# Varying a minibinder against a response regulator

A loop tyrosine stands out on this response regulator, offering a binder both an aromatic ring to rest against and a hydroxyl for hydrogen bonding. Beside it lies a hydrophobic patch with polar borders.

Target sequence: MMEKHILIIEDDADIKDVLTAILSEEGYQITAILEADDIIKTVFEIKPDIIITDYILHGINGGEYCSQIKNHAETSHLPVIILSGYGKVLESLGHYGADMIINKPFENEELCNNVASLLNGQSAAMGKQ

Starting minibinder, 93 residues: SEQEELQSRLARAVAKIRRKERPTASDVRTAIIILLELGALGDDGAIDSTLRVLKERAGAPLRDAFARITRIPDEDAIERFRDLRRRMARALA

Predicted starting complex, target first:
């Protein structure tokens, strides 16, 4: 009801577990998956309030998930964070409509603050990229 | 291992570019970022061979990607990124 739901797409099981632990401690409901065959169907099934995806995934990049979400009328409002080891390069090449790109490695507080900011504001990142 | 995983992802990204009729800017971006992540682990062995495929199959998207990343200031760039940028320039010459 008032609990926010985060969809995490991360194909490294150790990183997935760390992200889940960090964000669960903040009180969020977490659904963490390795990949999605159909991201729009997955979003309709899970009904997340925010999506966090790694950029480099098995067989498809996470930017394509973001592009699909942002180009679909019923999902385009959802905040999307992309995690990348080369965020400045990714931003220069095209950010896929993402609300935020967070560079790896990042501090736990950076992740949590940015998630809270997007959920509160439902707006573009406020200078954190 | 993380290196083996990235090598597999690169191989799949390159295979997609080889078989698509019109590889996209997104296909090129994926390959470029994987090359950088491999470089962070000390593996730069696939850069030139990957760039040859990109030039042959996706020359216009590769040229656009190069123009975009050239705008990143040197002070924000690490040596692996500058090395990749130099190799892209050579591949596009």
């Amino acid at each position: 009801m008032m609990e926010k739901h985060i969809l995490i797409i991360e194909d490294d099981a150790d990183i997935k577990d760390v992200l889940t632990a960090i964000l669960s401690e903040e009180g969020y409901q977490i659904t963490a998956i390795l990949e999605a065959d159909d991201i729009i169907k997955t979003v309709f099934e899970i009904k997340p309030d925010i999506i966090i995806t790694d950029y480099i995934l098995h067989g498809i990049n996470g930017g394509e998930y973001c592009s699909q979400i942002k180009n679909h009328a019923e999902t385009s409002h959802l905040p999307v964070i992309i995690l990348s080891g080369y965020g400045k390069v990714l931003e220069s090449l095209g950010h896929y409509g993402a609300d935020m790109i967070i560079n790896k490695p990042f501090e736990n507080e950076e992740l949590c603050n940015n998630v809270a900011s997007l959920l509160n504001g439902q707006s573009a990142a406020m200078g954190k990229q | 291992s993380e290196q083996e995983e990235l090598q597999s992802r690169l191989a799949r990204a390159v295979a997609k570019i080889r078989r698509k009729e019109r590889p996209t800017a997104s296909d090129v971006r994926t390959a470029i970022i994987i090359l950088l992540e491999l470089g962070a682990l000390g593996d730069d062995g696939a850069i030139d061979s990957t760039l040859r495929v990109l030039k042959e199959r996706a020359g216009a998207p590769l040229r656009d990607a190069f123009a975009r990343i050239t705008r990143i200031p040197d002070e924000d760039a690490i040596e692996r990124f500058r090395d990749l940028r130099r190799r892209m320039a050579r591949a596009l010459a």

That tyrosine is the target's Tyr86, and the patch includes Tyr55, Ile56, Val89, Leu90 and Leu93. The binder lays helix 2 across the patch, supported by helices 1, 4 and 5.

All structures and outcomes here come from computation, and none has been measured. Each step mutates the incumbent, the best design so far, and mutations are carried forward only when the variant outranks it.

## Step 1: Isoleucine 78 to aspartate

This mutation is predicted to boost binding greatly. Ile78, in a binder loop, only grazes the target's Tyr86, whereas aspartate hydrogen-bonds to it. A polar partner for the tyrosine apparently outweighs the loss of a hydrogen bond between binder Glu5 and target His58. Asp78 is carried forward.

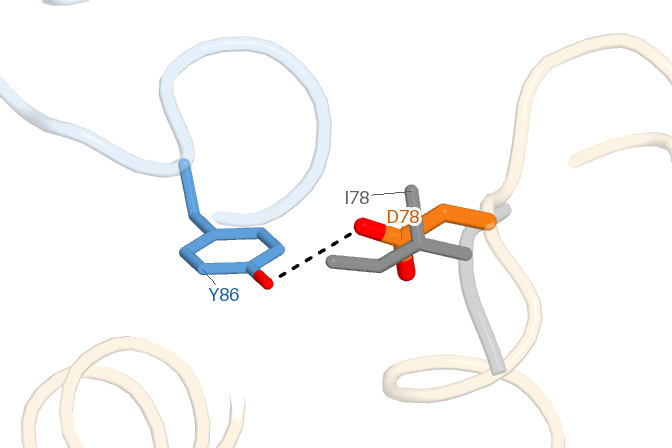
Isoleucine 78 to aspartate beside target Tyr86, with the old side chain gray, the new one orange and the target blue. Each close-up shows one of several predicted models, with close polar atoms joined by dashes; a bond that most other predictions lack is treated as absent in the text.

## Step 2: Isoleucine 33 to phenylalanine

The modelled interface deteriorates sharply. From helix 2, Ile33 nestles against target Tyr55, Ile56, Val89 and Leu90. Phenylalanine also reaches Tyr86 and Leu93, but binder Leu36 and Glu37 lose contacts with Tyr86, suggesting that the ring is too bulky to fit without disturbing its neighbours.

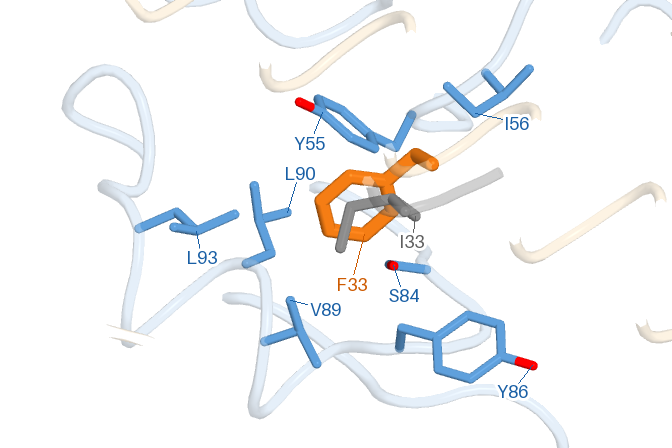
Isoleucine 33 to phenylalanine among target Tyr55, Ile56, Tyr86, Val89, Leu90 and Leu93.

## Step 3: Isoleucine 69 to lysine

Predicted affinity decreases steeply. Ile69, on binder helix 4, rests against target Leu93. The lysine variant cannot be placed reliably, so its contacts are unknown, but a charge probably suits this greasy spot poorly.

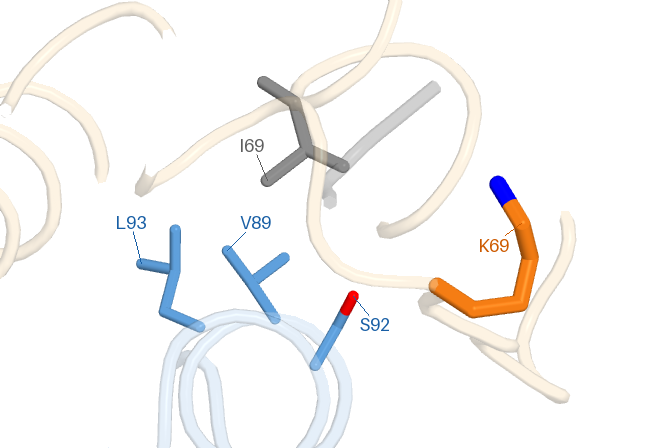
Isoleucine 69 to lysine, overlaid on the incumbent's pose near target Val89, Ser92 and Leu93.

## Step 4: Serine 26 to isoleucine

The predicted effect is strongly negative. Ser26, on binder helix 2, hydrogen-bonds to target Asn61, Glu64 and Tyr96. Isoleucine touches the same residues but has no hydroxyl to offer them, which likely explains the decline. Binder Arg29 also loses contact with Tyr96.

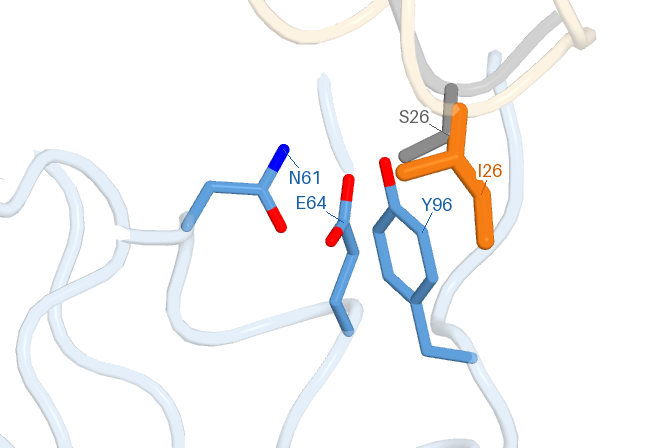
Serine 26 to isoleucine beside target Asn61, Glu64 and Tyr96.

## Step 5: Isoleucine 33 to glutamate

Glutamate here is predicted to diminish binding severely. No dependable pose emerges. Given Ile33's place in the target's hydrophobic patch, the cost of burying a carboxylate is a plausible cause.

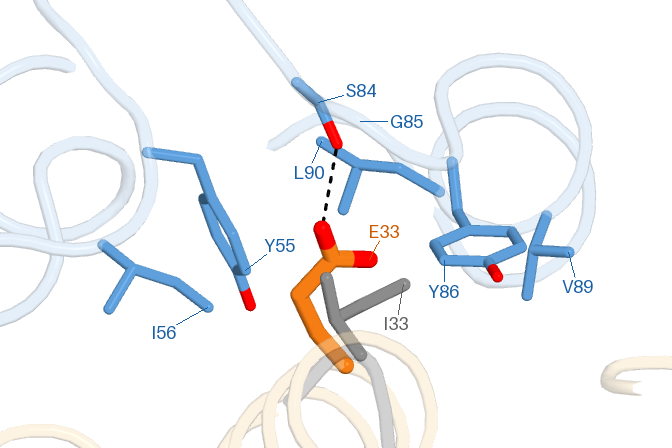
Isoleucine 33 to glutamate, with target residues including Tyr55, Ile56, Val89 and Leu90.

## Step 6: Alanine 65 to isoleucine

With this mutation, the modelled interface deteriorates markedly. Ala65, on binder helix 4, scarcely reaches target Leu93. Isoleucine closes that gap, and binder Arg29 gains a hydrogen bond to target Tyr96. However, binder Arg68 loses its backbone hydrogen bond and packing with target Ser92, perhaps because the added bulk shifts the helix.

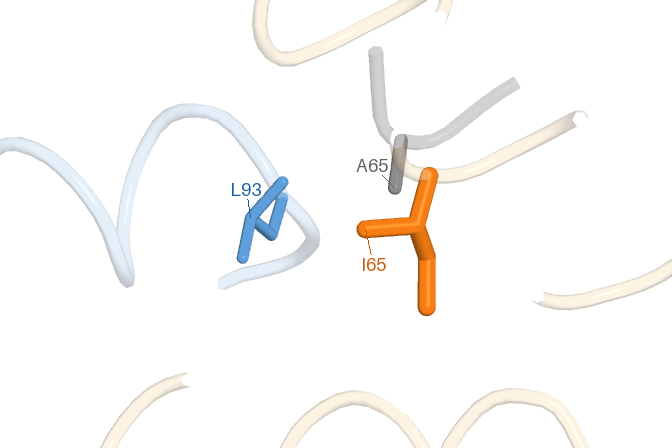
Alanine 65 to isoleucine next to target Leu93.

## Step 7: Isoleucine 33 to alanine

A large decrease in predicted affinity follows. The variant's placement is uncertain, but a methyl group presumably leaves empty the space that Ile33 fills against the target's patch. Together with phenylalanine and glutamate, this suggests that both size and hydrophobicity matter here.

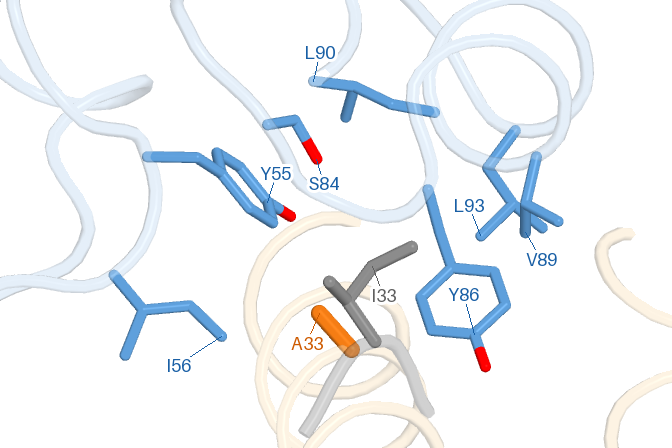
Isoleucine 33 to alanine, with target residues including Tyr55, Ile56, Val89 and Leu90.

## Step 8: Glutamate 5 to arginine and leucine 36 to arginine

The pair has a strongly negative predicted effect. In the incumbent, Glu5 on helix 1 just brushes target His58, while Leu36 on helix 2 lies against target Tyr86 and Val89, its backbone hydrogen-bonded to Tyr86. Losing that nonpolar side chain could be costly, but there is no trustworthy pose, and this step cannot separate the mutations.

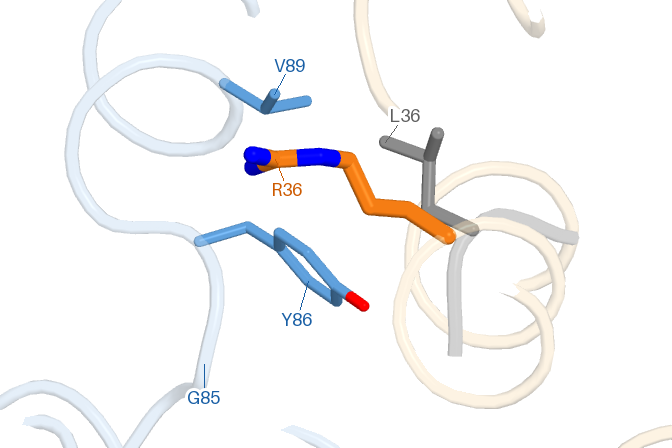
Leucine 36 to arginine near target Gly85, Tyr86 and Val89.

## Step 9: Serine 26 to isoleucine and aspartate 76 to glutamine

Together these are predicted to diminish binding greatly. Binder position 26 again gives up its hydrogen bonds, and neutral Gln76 loses the salt bridge from the binder's loop to target Lys88. Ile26 alone already fares badly, so the cost of that bridge remains unclear.

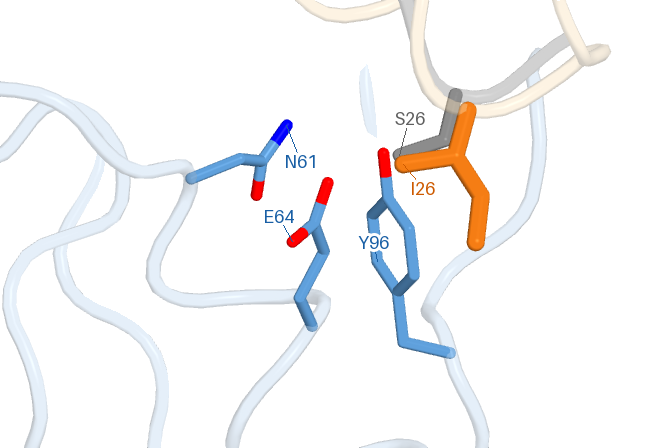
Serine 26 to isoleucine in the double mutant, with target Asn61, Glu64 and Tyr96.

## Step 10: Alanine 65 to isoleucine and aspartate 78 to tyrosine

Predicted affinity falls far below the incumbent's. The variant repeats the unfavorable enlargement near target Leu93 and removes the aspartate that bonds to target Tyr86. Both may contribute, though the pose is too uncertain to show how.

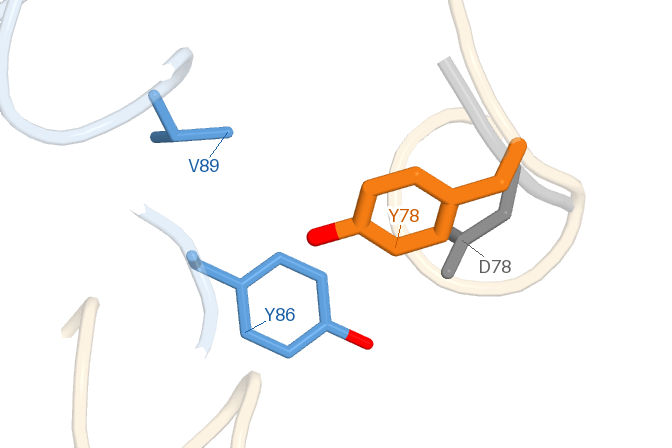
Aspartate 78 to tyrosine, overlaid on the incumbent's pose beside target Tyr86 and Val89.

## Step 11: Arginine 29 to leucine and isoleucine 33 to serine

The modelled interface deteriorates badly, with no reliable arrangement found. In the incumbent, Arg29 on helix 2 hydrogen-bonds to the backbone of target Leu93 and leans on Leu93, Gly94 and Tyr96. A small, polar serine at binder position 33 could explain the decline, but neither mutation is tested alone.

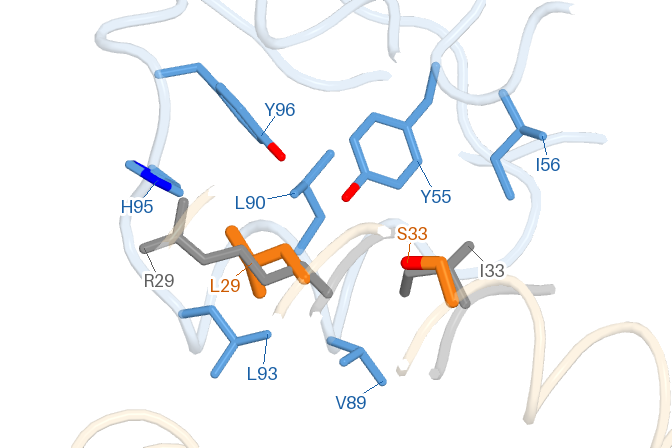
Arginine 29 to leucine and isoleucine 33 to serine, with target residues including Ile56, Val89, Leu93 and Tyr96.

## Step 12: Arginine 12 to glutamine and arginine 68 to tyrosine

Here the predicted effect is heavily negative. On binder helix 1, Gln12 keeps arginine's hydrogen bond to target His58 but not its packing. On helix 4, Tyr68 still touches target Ser92, yet loses the backbone hydrogen bond to it and the contact with Leu93. Either site could be responsible.

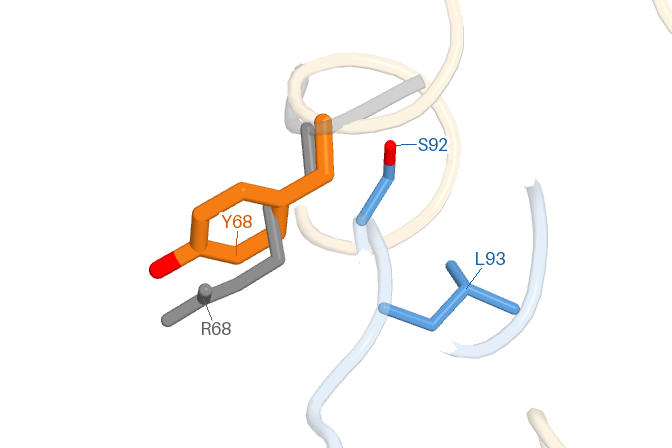
Arginine 68 to tyrosine beside target Ser92 and Leu93.

## Step 13: Leucine 36 to histidine

Histidine is predicted to diminish binding substantially. Its contacts cannot be assigned with confidence, but a polar ring is probably a poor substitute for leucine against target Tyr86 and Val89.

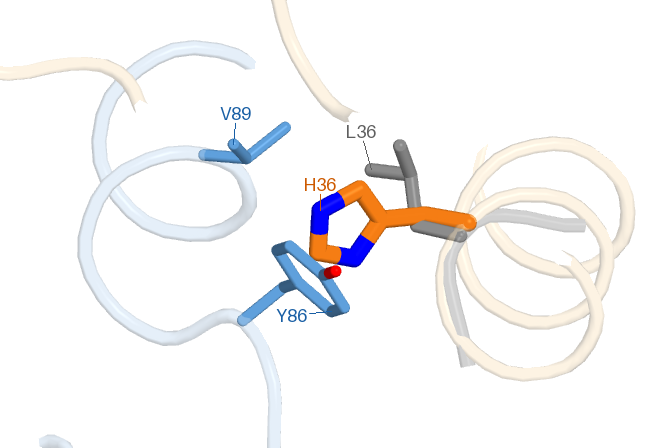
Leucine 36 to histidine, overlaid on the incumbent's pose near target Tyr86 and Val89.

## Step 14: Arginine 12 to glutamate

Predicted affinity increases. Glutamate preserves both the hydrogen bond and the packing with target His58, and adds a hydrogen bond to the backbone of Gly59. Binder Arg9 also settles against His58. A carboxylate can accept a bond from a backbone amide, which may explain its fit to this target loop. Glu12 joins Asp78 in the incumbent.

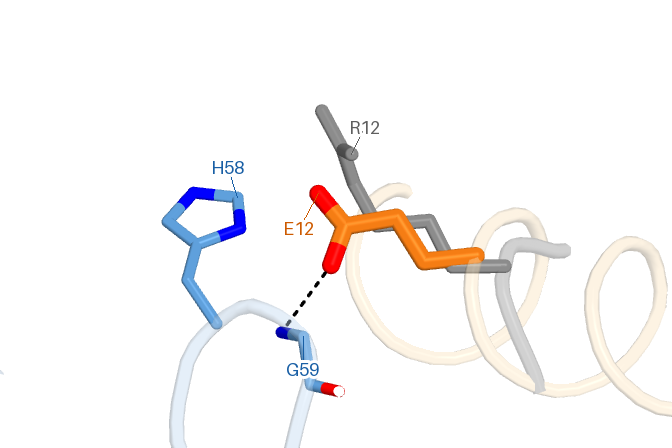
Arginine 12 to glutamate beside target His58 and Gly59.

## Step 15: Leucine 36 to phenylalanine and phenylalanine 81 to leucine

This swap makes the modelled interface much worse. Binder Phe36 still meets target Tyr86 and Val89 but loses the backbone hydrogen bond to Tyr86, while Leu81 on helix 5 largely withdraws from Val89. Binder Ser26 and Arg29 also lose packing with target Tyr96. Shape seems to matter even when hydrophobicity is preserved.

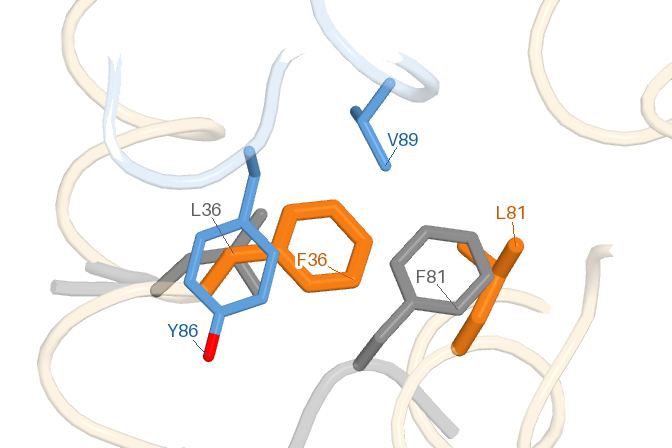
Leucine 36 to phenylalanine and phenylalanine 81 to leucine around target Tyr86 and Val89.

## Step 16: Threonine 30 to tryptophan and leucine 36 to methionine

Predicted affinity decreases sharply. On binder helix 2, Trp30 trades threonine's hydrogen bond to target Asn61 for bonds to Tyr55 and broad packing along that loop. Met36 loses target Val89. Despite some gains nearby, binder Ile33 parts from target Ile56, and binder Asp78 no longer bonds to Tyr86. The new contacts apparently cannot repay these losses.

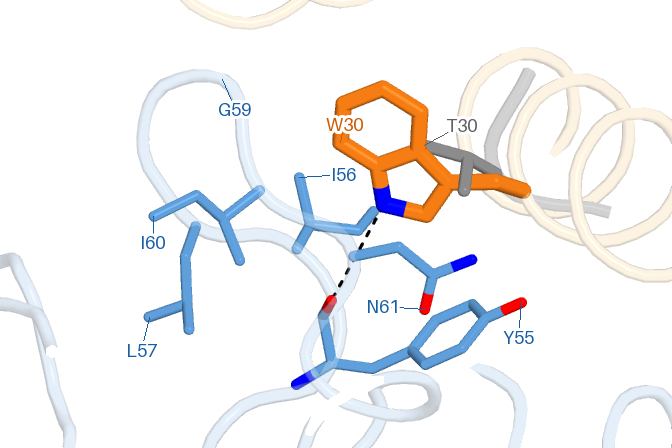
Threonine 30 to tryptophan, with target residues including Tyr55, Ile56, Gly59 and Asn61.

## Step 17: Glutamate 5 to arginine and arginine 29 to alanine

The modelled interface improves. Where Glu5 hardly engaged the target, Arg5 forms a salt bridge with target Asp11 and a hydrogen bond to the backbone of Ile56, though it approaches the like-charged Lys104. Ala29 keeps touching target Leu93 but gives up the bond to its backbone and the contact with Tyr96, while binder Ile32 now reaches Leu93.

Both mutations are kept, and neither can take sole credit. Arg5 being tolerated here points to Arg36 as the likelier problem in step 8.

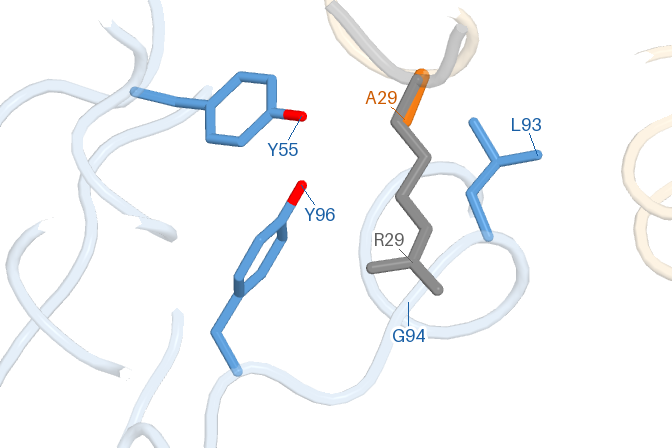
Arginine 29 to alanine near target Tyr55, Leu93, Gly94 and Tyr96.

## The resulting design

The best design overall carries Arg5, Glu12, Ala29 and Asp78. Its interface is confidently modelled, and it is predicted to bind far better than the start.

Final sequence: SEQERLQSRLAEAVAKIRRKERPTASDVATAIIILLELGALGDDGAIDSTLRVLKERAGAPLRDAFARITRIPDEDADERFRDLRRRMARALA

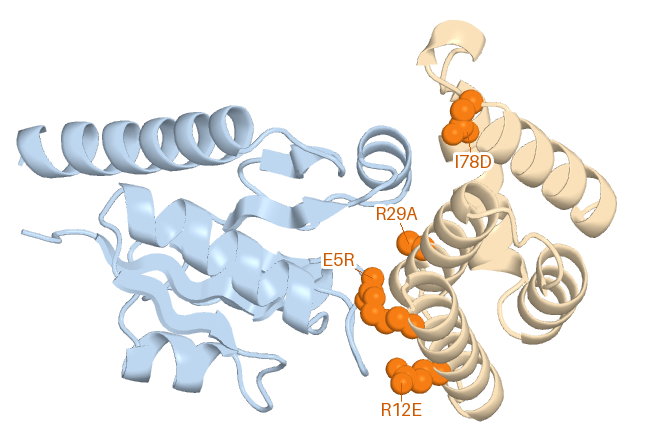
The final complex, with the target pale blue, the binder pale orange and side chains that differ from the start as orange spheres.

## What this target wants from a binder

The predictions favor a closely fitted hydrophobic centre: binder Ile33 in the patch, Leu36 against target Tyr86 and Val89, and Ile69 against target Leu93. Binder Phe81 and Arg68 add contacts, although each is varied only in a pair.

Around that centre, they favor matched polar groups: binder Asp78 for target Tyr86, Ser26 for target Asn61, Glu64 and Tyr96, and Glu12 for target His58 and Gly59. Binder Arg5, reaching target Asp11, is favored in combination with Ala29.

In the binder, they argue against charged or polar replacements at positions 33, 36 and 69, shrinking or enlarging Ile33, a hydrophobic replacement for Ser26, and extra bulk at position 65. A larger side chain can gain contacts of its own while its neighbours lose theirs, so judge each mutation across the whole modelled interface.